The binder in this study covered a patch of short strands and connecting loops on a PRC-barrel domain-containing protein from Oceanirhabdus. Most of the patch came from the C-terminal half of the target sequence, and it mixed aliphatic and aromatic side chains with polar and charged ones. All structures and outcomes described here were computed with a structural model and remain unverified by experiment.

Target sequence: MYRKYDFMSMEIYNLKGKRLGTVNDICFNFSKNTVVGFTVESAIPFKKNGFIHKNDVIYFNDNMIAKDFGVIEGIPLKNILNMDVYNLDGHIVGIVSDVIIDKELRLVGLVLSGGLLKDIFQGRRIISVKRIILGEENIIYYGKERIMFRNLVHI

Starting binder, a 68-residue minibinder: MKVADLLKKVLESYKKGKMKDPDQPDVAVEETKDLAKYVGPEEREEVLKIAEELEKVKEELEKEKKKQ

Predicted complex (target, then binder):
């Protein structure tokens, strides 16, 4: 399972070994619950922005190998971070602080923060993306799954 | 605050064309209908009315796409 920090600032190279830039953000389709690509801080002179479609990613680990730039698509993670998440009772569950992405670049879950001290003592909540309604400023989560608490103090 | 109040805000934003994802109306109709199963009886009818209004917004957006 992958988190936002696994991709952010990842160096991107093409098949000929030329550096294309660094990953700037992750873009999603929330209707299909998938990554669609990555925005890129371009290394190419006089070109400030790029986008790598997920289908043009050949390999990623410490670095990314990709075919070429495409057209920007999807919703950047920066637009989802810090959104309030409400439950069926109208109570806040937390704010979006991270994502959970699988090996096939599917969006599986949202990591919710209750604040720094709560995160240290109680961990962070994880919700499935299958039972969410995405509003302009808020997310409604109506699942009944137990919230998984994780301690992330290793960073 | 009730979840129906939050859903009304979603509906109003969609009527104004303020969608983060162009396919959000399709998903929102289905998710709102599913959500109605999990709310109390006093709120369920209000939630189902919102789902009907979301469906009308979805249909209007589909008509606009076909005219282009």
């Amino acid at each position: 399972m992958y988190r936002k920090y696994d991709f952010m600032s990842m160096e991107i190279y093409n098949l000929k070994g030329k550096r294309l830039g660094t990953v700037n953000d992750i873009c999603f389709n929330f209707s299909k619950n998938t990554v669609v690509g990555f925005t890129v801080e371009s290394a190419i002179p006089f070109k400030k922005n790029g986008f790598i479609h997920k289908n043009d990613v050949i390999y990623f680990n410490d670095n990314m190998i990709a075919k070429d730039f495409g057209v920007i698509e999807g919703i950047p993670l920066k637009n989802i971070l810090n959104m309030d998440v409400y439950n069926l009772d109208g109570h806040i569950v937390g704010i979006v602080s991270d994502v959970i992405i699988d090996k096939e670049l599917r969006l599986v879950g949202l990591v919710l923060s209750g604040g720094l001290l709560k995160d240290i003592f109680q961990g962070r909540r994880i919700i499935s993306v299958k039972r969410i309604i995405l509003g302009e400023e808020n997310i409604i989560y109506y699942g009944k799954e137990r919230i998984m608490f994780r301690n992330l103090v290793h960073i | 605050m009730k979840v129906a109040d939050l859903l009304k805000k979603v509906l109003e934003s969609y009527k104004k064309g303020k969608m983060k994802d162009p396919d959000q109306p399709d998903v929102a109709v289905e998710e709102t209908k599913d959500l109605a199963k999990y709310v109390g009886p006093e709120e369920r009818e209000e939630v189902l009315k919102i789902a009907e209004e979301l469906e009308k917004v979805k249909e209007e957006l589909e008509k606009e796409k076909k005219k282009q």

Each candidate was made from the baseline, meaning the best design up to that point, and was compared with it. All substitutions were in the binder. The starting design, which served as the initial baseline, could not be placed on the target with confidence.

The first candidate combined A28V in helix 2 with E43M in helix 3 and was predicted to be helpful. The binder now took a defined position, with V28 grazing target I133 and M43 making no consistent contact. Valine offers a neighbouring isoleucine more nonpolar surface than alanine does, but so light a contact hardly explained the change, and neither substitution was tested alone. Both were carried into the new baseline.

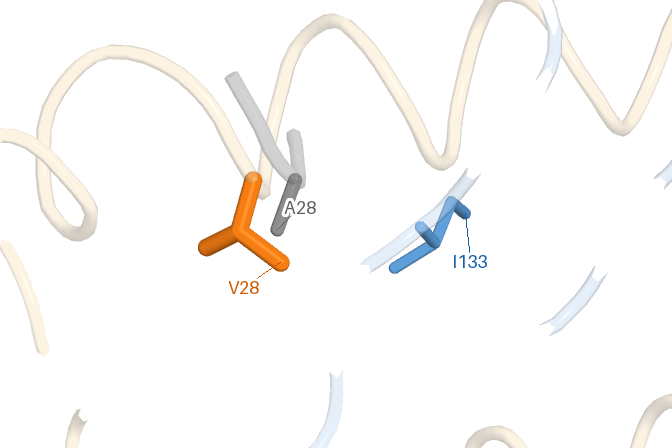
Binder substitution A28V beside target I133, with the old side chain in gray, the new one in orange and target residues in blue. Dashes in these pictures mark polar contacts in a single prediction; the discussion ignores those that don't recur across predictions.

D21R, L35P and V39A together were predicted to be very harmful. In the baseline, the binder's loop residue D21 hydrogen-bonded to target S31, including its backbone, and rested against target I75. Binder L35, in helix 2, packed against target L88, I133 and Y142, and the nearby loop residue V39 also met L88. The candidate had no reliable placement. Proline tends to disrupt a helix, although the charge reversal at 21 and the smaller side chain at 39 could also have contributed.

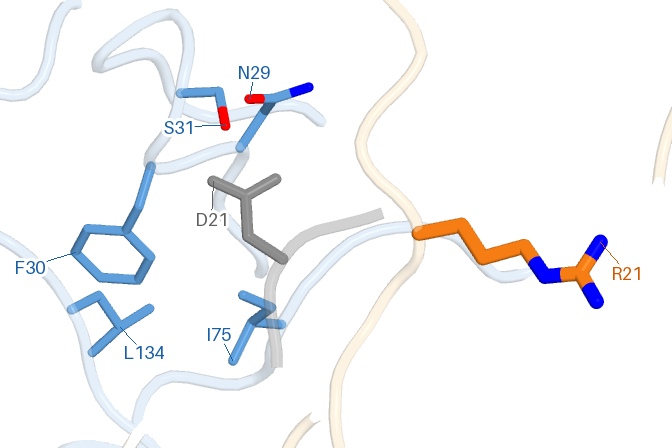
D21R, laid onto the earlier design's pose, near target N29, F30, S31, I75 and L134.

The single substitution V3Y was also predicted to be very harmful. Binder V3, in helix 1, had lain against target L88, and with tyrosine in its place the model no longer settled on a binding mode. The large ring and its hydroxyl probably fitted poorly in a space suited to a compact aliphatic group.

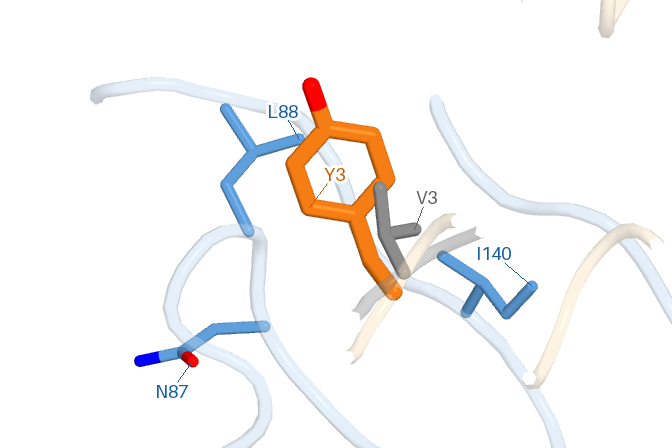
V3Y with target N87, L88 and I140.

A candidate carrying D21N, E31K and L35F was predicted to be harmful. Binder E31, in helix 2, had packed against target I133, while D21 and L35 made the contacts already described. The new complex was too uncertain for its contacts to be read. The substitutions removed a charge, reversed another and put a rigid ring in place of a leucine, and their effects could not be separated.

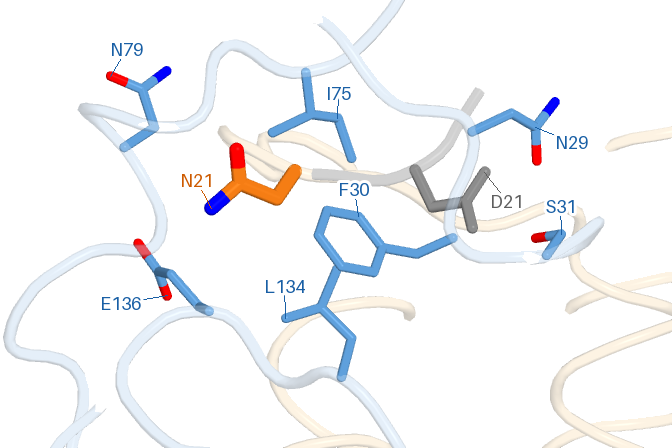
D21N, superimposed on the earlier design's pose, near target S31, I75, N79 and E136.

For L7F, D21S and L35A, the prediction was a strongly harmful effect. Binder L7 in helix 1 had packed against target I140, and the candidate lacked a dependable pose. Phenylalanine may have crowded that contact. Alanine at 35 would have had less reach toward target L88 and I133, and serine at 21 may have been too short to reproduce the aspartate's bonds to target S31.

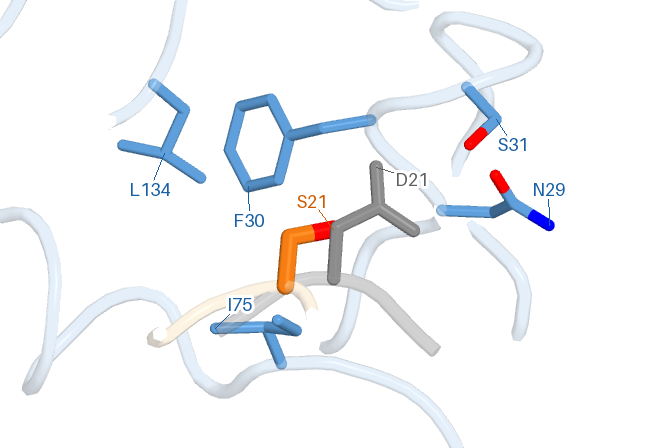
D21S with target N29, F30, S31, I75 and L134.

Pairing V3L with K20S was predicted to be harmful. Here the complex remained well defined, and binder L3 reached target I140 as well as L88. The binder's loop residue K20 had hydrogen-bonded to the backbone of target N79 and lain along M83, L134 and E136, whereas S20 bonded only to the backbone of target G74.

Elsewhere, binder V10 and M19 gained packing against target I133 and L134, respectively, and binder S13 bonded to the backbone of target E136. Binder D23 lost its hydrogen bond to target N29, and binder Q24 lost one to the backbone of target L134. This rearrangement may have cost more than it returned, but neither substitution could be singled out.

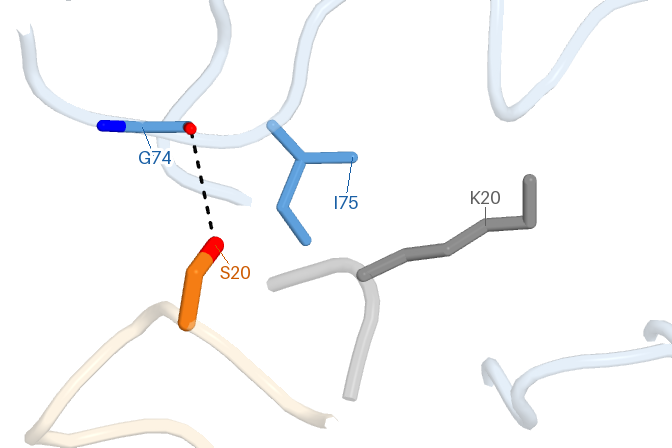
K20S near target G74 and I75, with the old binder laid onto the new pose.

S13R, Y38L and V39A were predicted to be very harmful as a set. Binder S13 in helix 1 had touched target E136. Binder Y38 in helix 2 had hydrogen-bonded to target R131 and packed against both R131 and Y142. No trustworthy pose emerged. Leucine has neither the hydroxyl nor the flat ring of tyrosine, and any attraction between the new arginine and target E136 was apparently not enough to compensate.

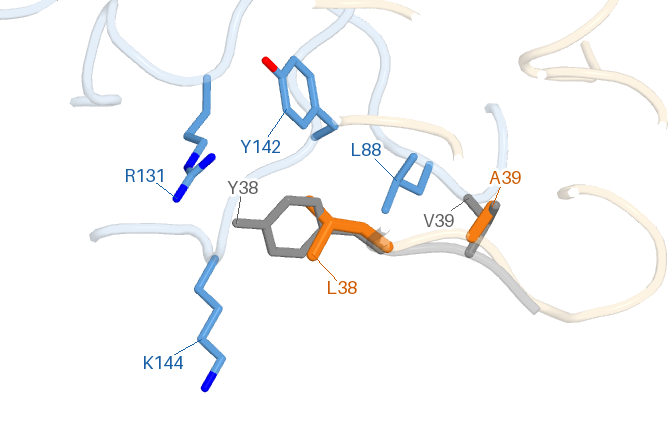
Y38L and V39A with target L88, R131, Y142 and K144.

The next candidate, with V3I, L6Y and L35F, was predicted to be strongly harmful. Binder L6 in helix 1 had packed against target Y86 and I140, close to the contacts made by V3 and L35. After all three side chains were enlarged, the binder's position became uncertain. Overfilling of this nonpolar area was a plausible cause.

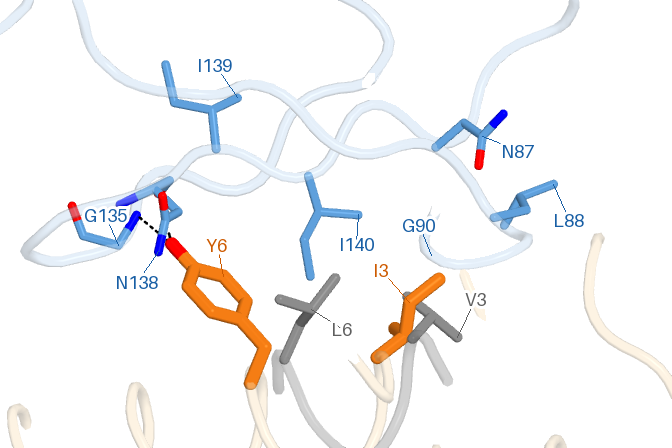
L6Y and V3I with target N87, L88, G90, N138 and I140.

Combining D21I, D34S and L35Q gave a candidate in which the changes were predicted to be very harmful. Binder D34 in helix 2 had both hydrogen-bonded to and packed against target Y142. The model could not dock this candidate reliably. Isoleucine removed the side-chain bonding capacity at 21, serine shortened the reach at 34, and glutamine brought a polar amide to the nonpolar contact at 35.

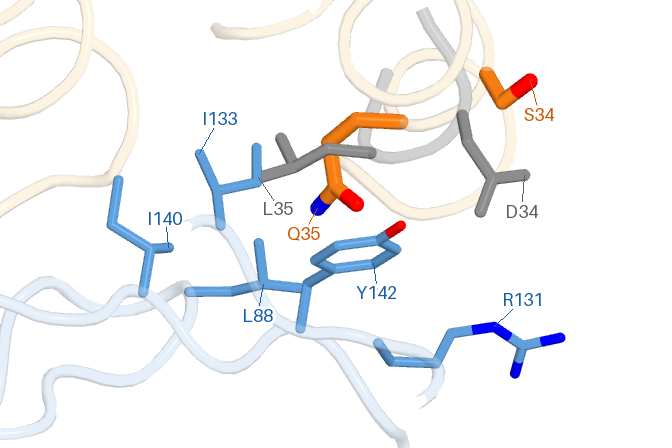
L35Q and D34S, laid onto the earlier design's pose, near target L88, R131, I133, I140 and Y142.

D21M, D34N and Y38W were jointly predicted to be harmful. The original residues had hydrogen-bonded to target S31, Y142 and R131, respectively, and the candidate had no well-defined placement. Asparagine resembles aspartate in shape and tryptophan remains aromatic, but both alter the groups available for hydrogen bonding, while methionine offers little in that respect. Any of these changes could have mattered.

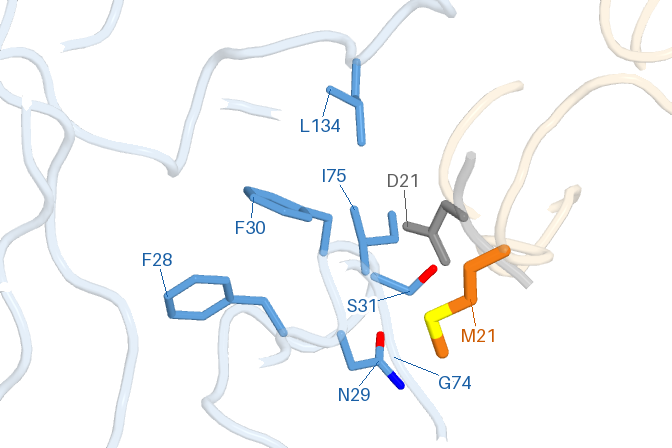
D21M with target F28, N29, F30, S31, G74 and I75.

A large harmful effect was predicted for D34E, L35E and Y38R. All three binder positions had contacted target Y142 from helix 2, and after the change no pose could be assigned with confidence. Glutamate at 35 would have placed a charge against target L88 and I133, and arginine at 38 would have faced the like charge of target R131. Both were likely liabilities, so the longer acid at 34 could not be judged by itself.

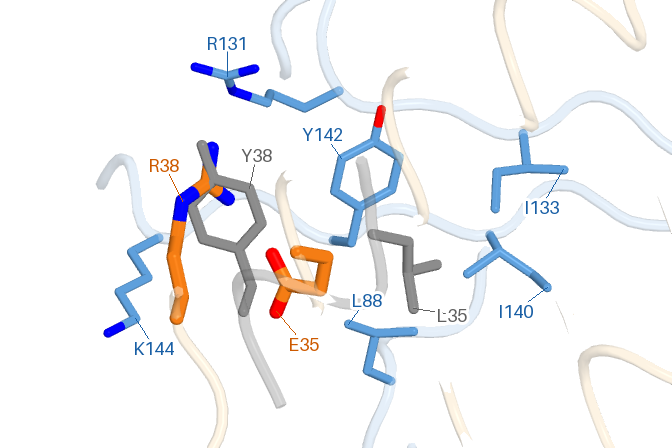
L35E and Y38R with target L88, R131, I133, Y142 and K144.

S13A, P22S and E31Q together were predicted to be helpful. Binder Q31 kept the glutamate's packing against target I133 and added a hydrogen bond to the backbone of target I132. Unlike a carboxylate, an amide can donate a hydrogen bond, which may suit an exposed strand edge. Binder A13 only brushed target E136, and S22 in helix 2 lightly touched target F30 in addition to I75, which the proline had grazed.

In the binder loop, M19 came to rest against target G135 and E136, while K20 left target M83, L134 and E136. The new backbone bond was an appealing explanation, but it was not isolated from these other changes. All three substitutions entered the baseline.

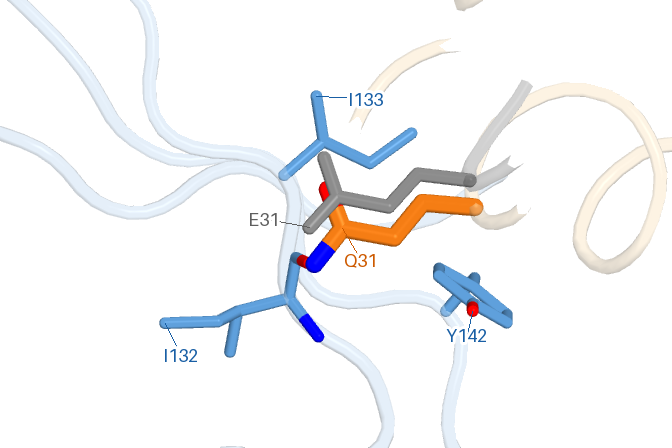
E31Q with target I132, I133 and Y142.

M1S with K18H was predicted to be harmless, leaving the design about where it stood. Binder M1 had skimmed target D89 and G90, whereas S1 made no lasting contact and the adjacent K2 packed against G90. In the binder loop, H18 retained the lysine's packing against target E136 and added a hydrogen bond to it. These exchanges brought no clear net gain, and the baseline was unchanged.

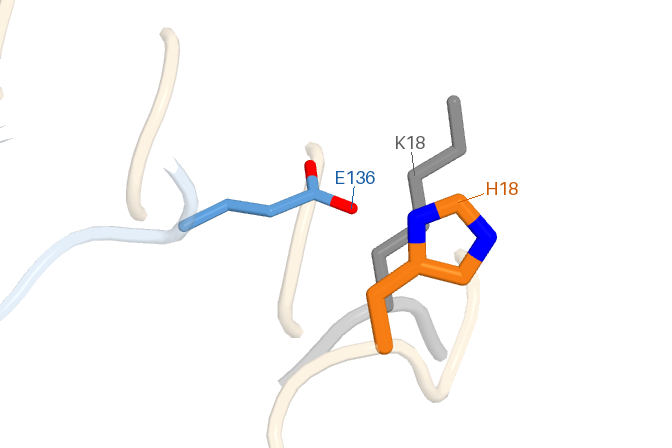
K18H beside target E136.

On its own, V39L was predicted to be harmful. Binder V39 made only marginal contact with target L88 in this baseline, and leucine packed against it more fully. The contacts therefore did not account for the outcome, although the larger side chain may have strained the loop after helix 2.

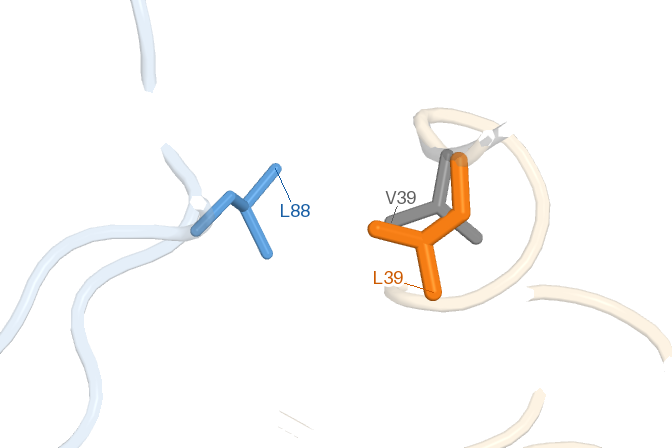
V39L beside target L88.

The prediction for L35A alone was very harmful. Binder A35 still touched target Y142 but no longer reached L88 or I133, and a new contact between binder L7 and target I133 did not make up the difference. This result suggested that the leucine filled an important hydrophobic space. It may also help explain the earlier candidates that replaced L35.

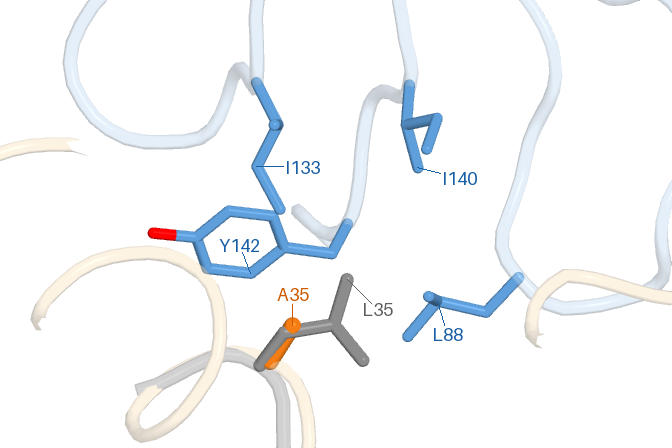
L35A with target L88, I133, I140 and Y142.

D34K, another single substitution, was predicted to be strongly harmful. The lysine still lay against target Y142 but lacked the aspartate's hydrogen bond. Binder Q31 bonded to Y142 instead of the backbone of target I132, and binder Y38 lost its packing against target R131 while gaining contact with L88. A positive charge near R131, with no acceptor for the tyrosine hydroxyl, probably unsettled this polar network.

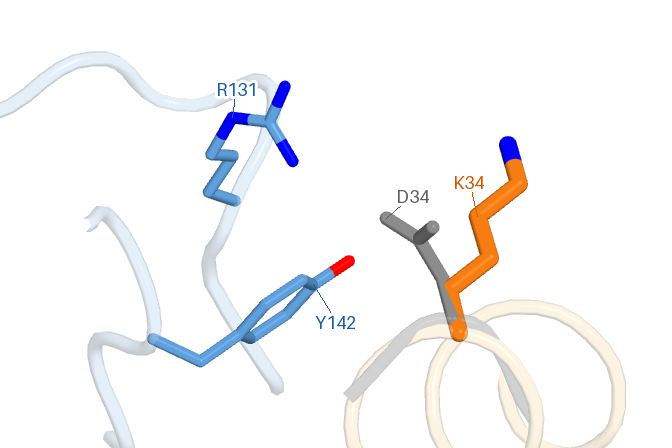
D34K with target R131 and Y142.

V39M was predicted to be harmful. Methionine made fuller contact with target L88 than valine had, and binder Y38 also came to pack against L88. As with leucine at this position, the added contact accompanied a poorer result. The reason was not evident, but the two candidates suggested that a longer side chain was unwelcome here.

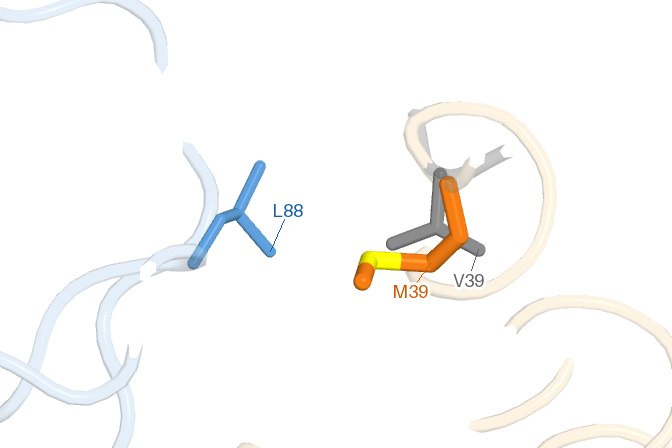
V39M beside target L88.

The combination of M1Q, V3R and Q24P was predicted to be very harmful. Binder M1 had been peripheral, V3 had packed against target L88, and Q24 in helix 2 had rested on target S31. The candidate could not be positioned reliably. Arginine brought bulk and charge to a nonpolar contact, and proline may have distorted the beginning of helix 2, so either could have been responsible.

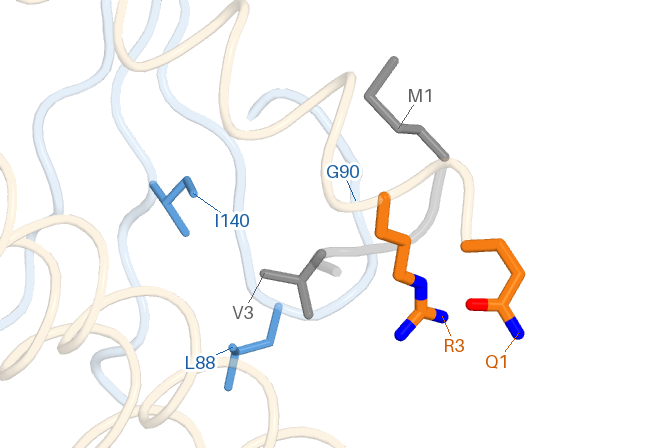
V3R and M1Q, laid onto the earlier design's pose, near target L88, G90 and I140.

P25A, in helix 2, was predicted to be very helpful. Neither proline nor alanine made a steady contact with the target, but neighbouring residues gained some. Binder Q24 packed against target F30 and hydrogen-bonded to the backbone of target S31, and binder V28 settled against target I133. Alanine restores a backbone NH and favors helical geometry, so it probably let this part of the helix sit better on the target. The substitution was retained.

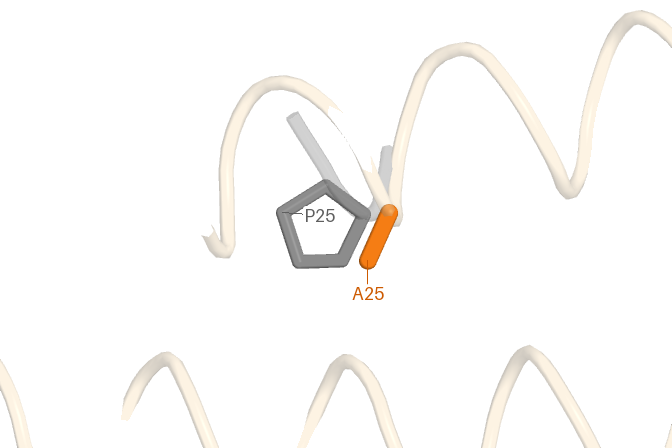
P25A, with no target residue close enough to be drawn.

That candidate was the best design overall. It carried S13A, P22S, P25A, A28V, E31Q and E43M, was predicted to be far better than the start, and had a confidently modelled interface.

Final binder: MKVADLLKKVLEAYKKGKMKDSDQADVVVEQTKDLAKYVGPEMREEVLKIAEELEKVKEELEKEKKKQ

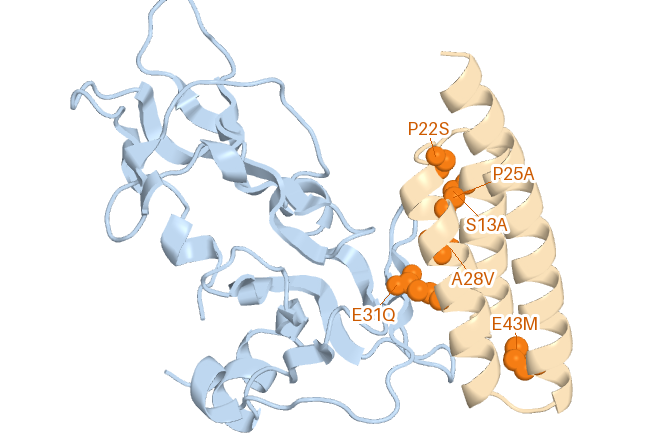
The whole final complex, with the target in pale blue, the binder in pale orange and side chains that differ from the start as orange spheres.

Overall, the predictions favored aliphatic side chains over the target's nonpolar strand and loop surface. Binder V3 and L35 met target L88, L6 and L7 met I140, L6 also met Y86, and V28 met I133. Single substitutions supported leucine over alanine at binder position 35, valine over tyrosine at 3, and valine over leucine or methionine at 39.

Beside this patch, the predictions favored hydrogen-bonding groups on helix 2: D34 toward target Y142, Y38 toward R131, Q31 toward the I132 backbone and Q24 toward the S31 backbone. Of these, only position 34 was tested alone. Binder V27 against target S31, and K18 and M19 against the target loop around E136, completed the interface. The modelled results argued against lysine at 34, extra bulk at 39, an aromatic ring at 3 and a small side chain at 35. They also favored alanine over proline at 25, a position that appeared to shape the interface without being part of it.